Side-chain swaps in a minibinder against A-type ATP synthase subunit F

The target was subunit F of the A-type ATP synthase from Candidatus Bathyarchaeota. Its binding site was a largely hydrophobic surface formed by strands and the neighboring helices and loops.

Target sequence: MGKIAIIAEEDLAGFFRVAGLRNAYGVKNAKEAEELLWKLIDRADISVIAITEGLAKDMMDAVREASQRLTPTVITIPGREGPLPEMAAPIMELVKRTVGMEIKL

The starting binder had 74 residues and met this site with two helices: PSKKELFEEVKKAIKERAKNKIKEMGEIVKDLIKKTDSDFIKEILTIIAVRAAEAQILMAKRLIKEAKEAIEAL

Every gain, loss and unchanged result below, like every structure, was computed rather than measured.

In round one, the binder carrying Glu27→Met was predicted to bind about as well as the starting design, which remained the running best. The glutamate, on the first helix, had only grazed target Val99, and methionine found no lasting partner, suggesting that the position contributed little.

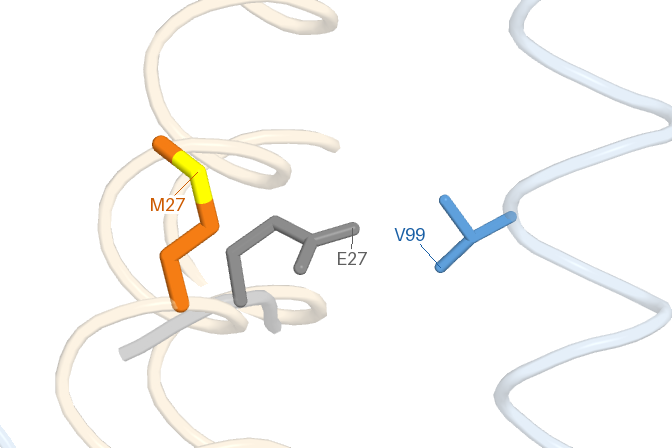
Glu27→Met near target Val99, with the old side chain in gray, the new one in orange and the target in blue. Only one of the repeated predictions is pictured each time, with dashes for its possible hydrogen bonds; some don't hold up in repeat predictions, and the text doesn't count them.

In round two, the predicted outcome of Ile22→Gln with Arg51→Thr was a large loss of binding. Position 22 lost its hydrophobic contact with target Ile103. On the second helix, threonine still touched target Ile75 but gave up arginine's salt bridge to Glu53 and hydrogen bond to the Thr76 backbone. Binder Arg17 also lost its bond to the target Leu70 backbone. Either swap could have been responsible, and neither was kept.

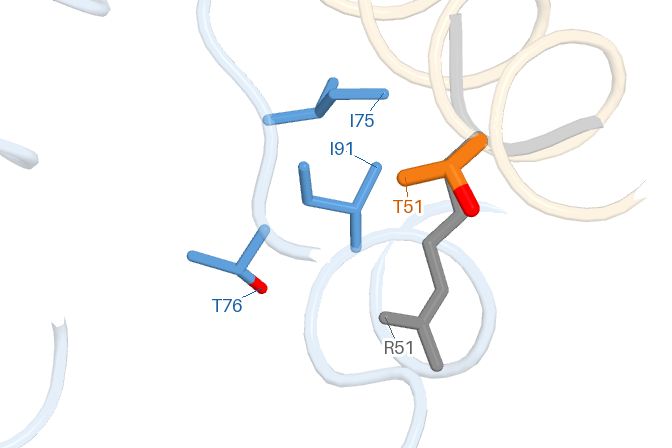
Arg51→Thr with target Ile75, Thr76 and Ile91, the old binder overlaid on the new pose.

Introduced in round three, Glu43→Leu roughly preserved predicted binding and was not retained. This second-helix glutamate had brushed target Leu84, Pro85 and Ala88, whereas leucine rested against Pro83. Further hydrophobic contacts appeared elsewhere, without evident benefit.

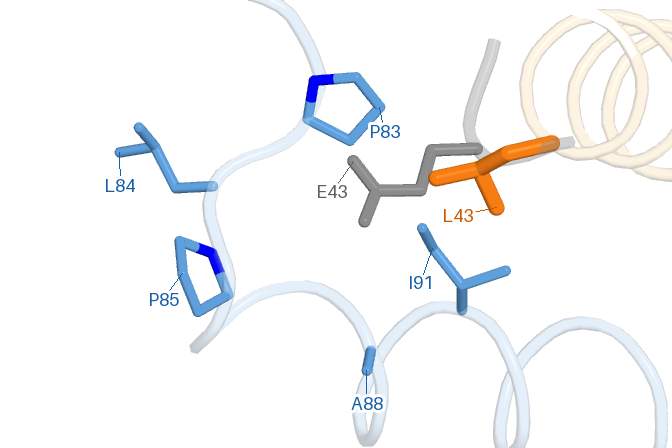
Glu43→Leu with target Pro83, Leu84, Pro85, Ala88 and Ile91.

With Thr46→Asp, in round four, the binder was predicted to hold the target more firmly, and it became the running best. Threonine had lain against target Ile91 from the second helix, while aspartate only skimmed Met92. Elsewhere, binder Glu24 gained a hydrogen bond to target Ser47. That may have helped, but the aspartate's own contacts did not explain the gain.

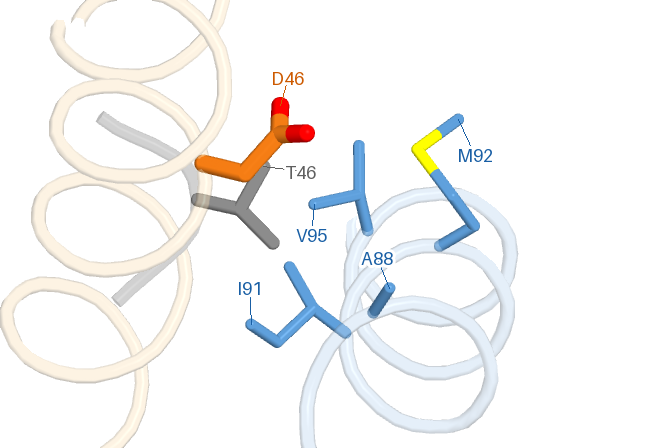
Thr46→Asp with target Ala88, Ile91, Met92 and Val95.

Round five brought Leu45→Val: by prediction a far poorer binder than the running best, and it was discarded. Both side chains reached target Leu21 from the second helix, although binder Met25 traded target Thr73 for Ile4. Valine is shorter and less favorable in helices, so it may have filled the space poorly despite keeping the same partner.

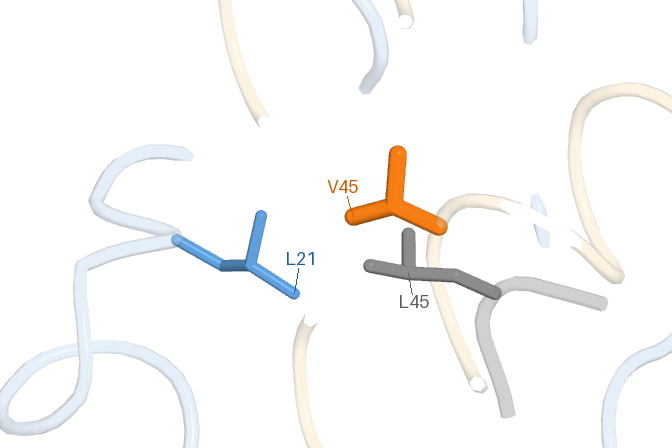
Leu45→Val beside target Leu21.

Carrying Ala53→Leu in round six, the binder was expected to be weaker than the running best. The second-helix alanine had no stable target contact, and leucine added one with Leu94. Its bulk may have been hard to accommodate, and alanine stayed.

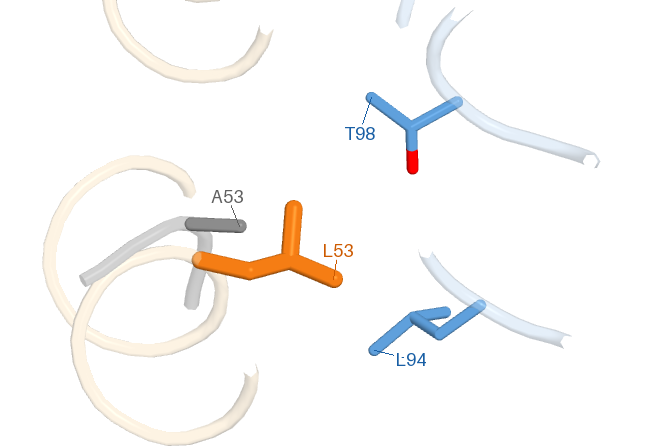
Ala53→Leu with target Leu94 and Thr98.

In round seven, the computed outcome of Leu63→Phe was a loss of binding, so leucine was retained. Both residues met target Leu70 from the second helix, but with phenylalanine present, binder Arg17 lost its hydrogen bond to that residue's backbone. The larger ring possibly disturbed the fit around this target loop.

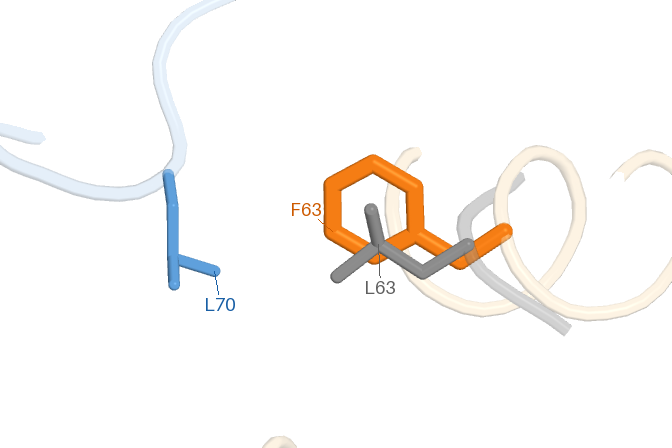
Leu63→Phe beside target Leu70.

Made together in round eight, Arg17→His and Gln56→Phe greatly loosened predicted binding and were dropped. Histidine, on the first helix, did not hold the target Leu70 backbone. Phenylalanine, on the second, replaced a hydrogen bond to target Thr73 with packing against Met1, Val48 and Thr73. The binder shifted on the target, and its Glu24 lost the bond to target Ser47. The vanished polar links may have helped set its position.

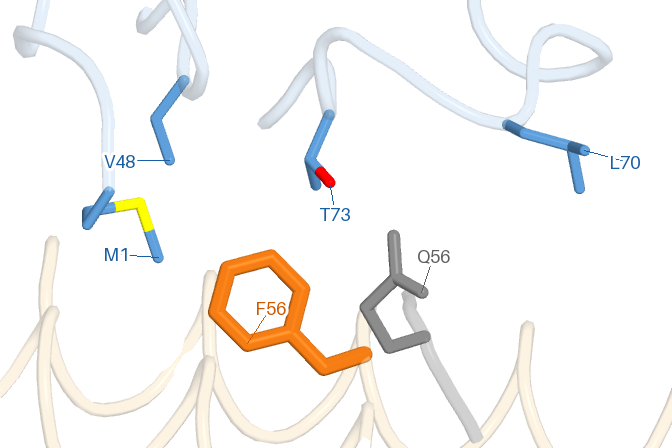
Gln56→Phe with target Met1, Val48, Leu70 and Thr73.

With Ile47→Leu and Arg62→Tyr, in round nine, the modelled binder held the target far less firmly, and the running best stood. Both positions lay on the second helix. Leucine kept isoleucine's contact with target Pro78, but tyrosine lost arginine's hydrogen bond to the target Gln68 backbone. That loss was a plausible cause, though the altered branching at position 47 could also have mattered.

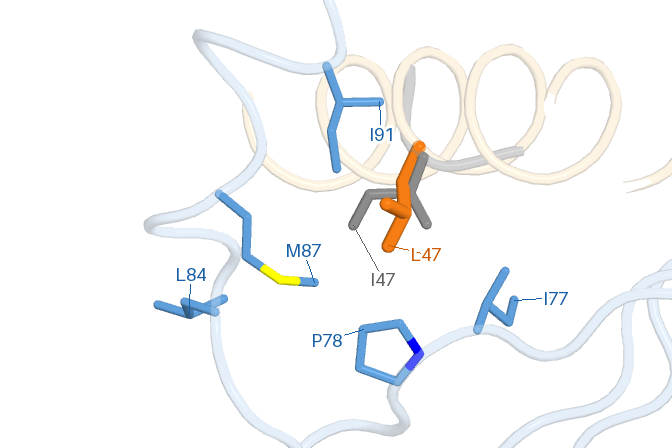
Ile47→Leu with target Ile77, Pro78, Leu84, Met87 and Ile91.

Round ten brought Arg17→Lys: a poorer predicted binder than the running best, so arginine remained. Lysine kept the positive charge but lost the hydrogen bond to the target Leu70 backbone. This single swap suggested that charge was insufficient, and that the loop called for arginine's longer reach or its guanidinium group.

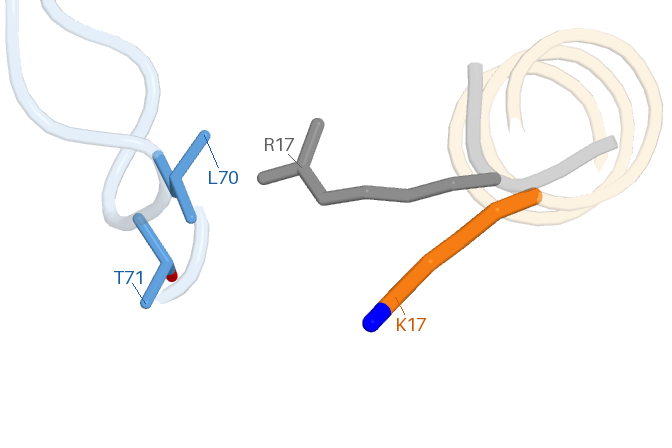
Arg17→Lys with target Leu70 and Thr71.

Carrying Met25→Ile and Phe40→Tyr in round eleven, the binder was predicted to be stronger, and both swaps joined Asp46 in the running best. On the first helix, isoleucine kept methionine's contact with target Val48 but not Thr73. On the second, phenylalanine had been touching only target Phe15, whereas tyrosine also reached Phe16 and Leu84. Broader aromatic packing may have helped, but neither swap was tested alone.

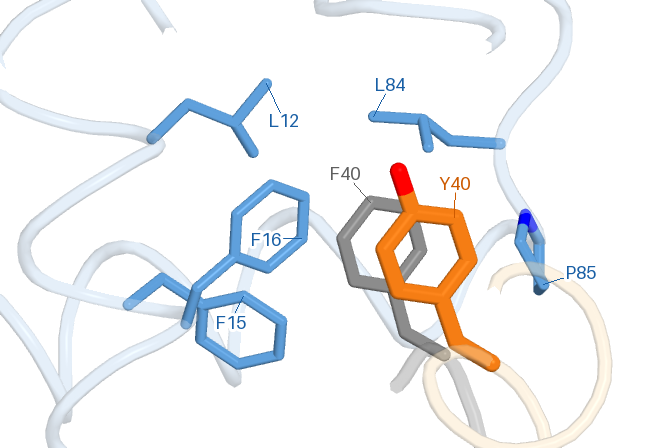
Phe40→Tyr with target Leu12, Phe15, Phe16, Leu84 and Pro85.

In round twelve, the predicted result of Arg51→Tyr was weaker engagement, and the swap was set aside. Like threonine earlier, tyrosine stayed against target Ile75 but lost the salt bridge to Glu53 and the bond to the Thr76 backbone. Packing alone apparently could not replace arginine's charged, hydrogen-bonding tip.

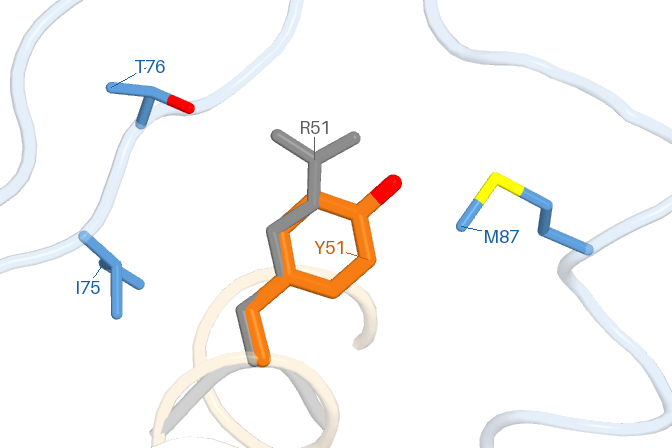
Arg51→Tyr with target Ile75, Thr76 and Met87, the old binder overlaid on the new pose.

Placed in the running best in round thirteen, Lys61→Gln left computed binding about the same and was not carried forward. Neither residue at this second-helix position made sustained contact with the target, which probably explained why removing the charge mattered little.

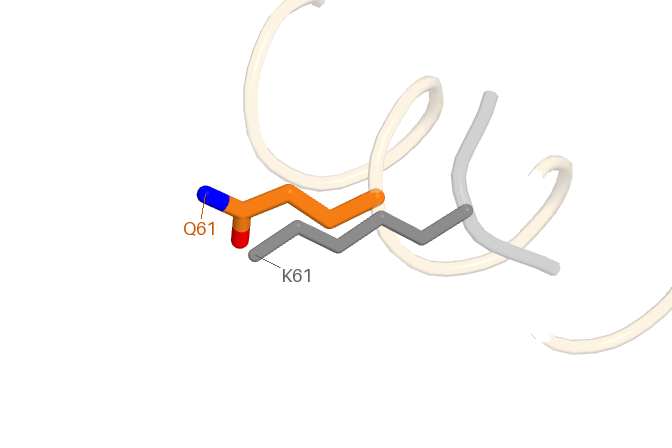
Lys61→Gln, with no target residue near enough to draw.

With Arg17→Met and Arg62→Ser, in round fourteen, the binder was expected to hold the target less firmly, and both arginines stayed. The hydrogen bonds to the target backbone at Leu70 and Gln68 disappeared. Methionine's side chain cannot donate such a bond, and serine was presumably too short, although their separate costs were unknown.

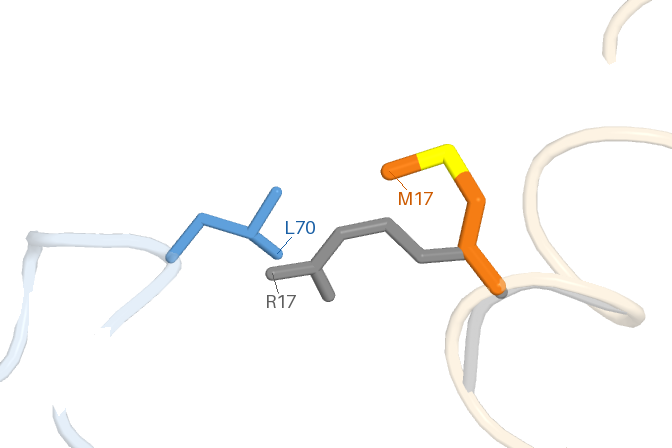
Arg17→Met beside target Leu70, the old binder overlaid on the new pose.

Round fifteen paired Glu24→Leu with Met59→His: by prediction a poorer binder, and neither swap was kept. Leucine, on the first helix, lost the hydrogen bond to target Ser47. On the second, methionine had leaned on target Leu70, while histidine also touched Gln68 and Arg69 and bonded to the Ser67 and Arg69 backbones. Binder Gln56 gained a bond to the target Leu70 backbone as binder Arg17 lost its own. The new bonds seemingly did not repay the old ones.

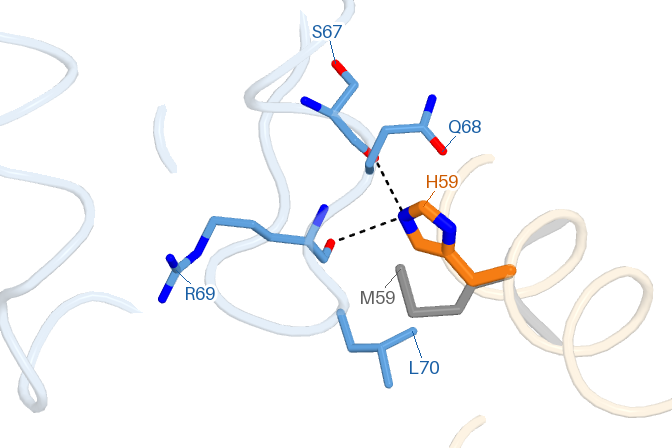
Met59→His with target Ser67, Gln68, Arg69 and Leu70, the old binder overlaid on the new pose.

Carrying Ile41→Val in round sixteen, the binder was predicted to be stronger and became the running best. This second-helix position kept its contacts with target Phe15, Phe16 and Leu21 and released Ala19, while binder Ile44 gained contact with target Phe16. The smaller side chain may have let the helix settle more snugly.

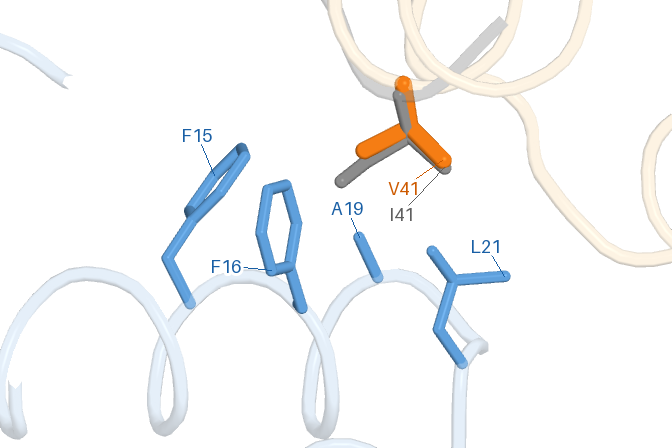
Ile41→Val with target Phe15, Phe16, Ala19 and Leu21, the old binder overlaid on the new pose.

The best design overall combined Met25→Ile, Phe40→Tyr, Ile41→Val and Thr46→Asp. It was predicted to bind far better than the start, with a confidently modelled interface.

Final sequence: PSKKELFEEVKKAIKERAKNKIKEIGEIVKDLIKKTDSDYVKEILDIIAVRAAEAQILMAKRLIKEAKEAIEAL

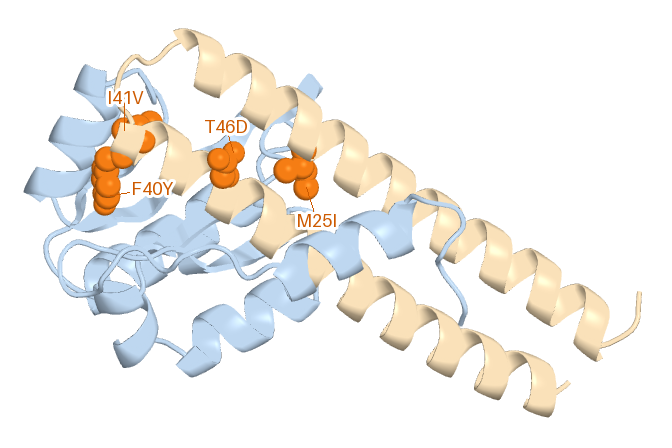
The final complex, with the target in pale blue, the binder in pale orange and the side chains that differ from the start as orange spheres.

Taken together, the predictions favored a closely fitted hydrophobic face. Binder Tyr40, Val41 and Ile44 covered the patch around target Phe15 and Phe16, and binder Leu32 and Leu45 met target Leu21. Binder Ile25, Ile28 and Ile48 lay on the target's strands, Ile47 on its Pro78, and Met59 and Leu63 on its Leu70, though several of these positions were never varied. Size preferences were local: valine was favored at 41 but strongly disfavored at 45. Aspartate was preferred to threonine at 46 despite little direct contact.

Around that face, the predictions favored keeping the binder's polar anchors, most clearly Arg51 for target Glu53 and Thr76, and Arg17 for the target Leu70 backbone. Paired swaps gave less direct support to binder Glu24, Gln56 and Arg62, which bonded to target Ser47, Thr73 and Gln68, respectively. The changes to avoid, by these predictions, were replacing those anchors, even with lysine at 17, shortening Leu45, and adding bulk at binder positions 53 or 63.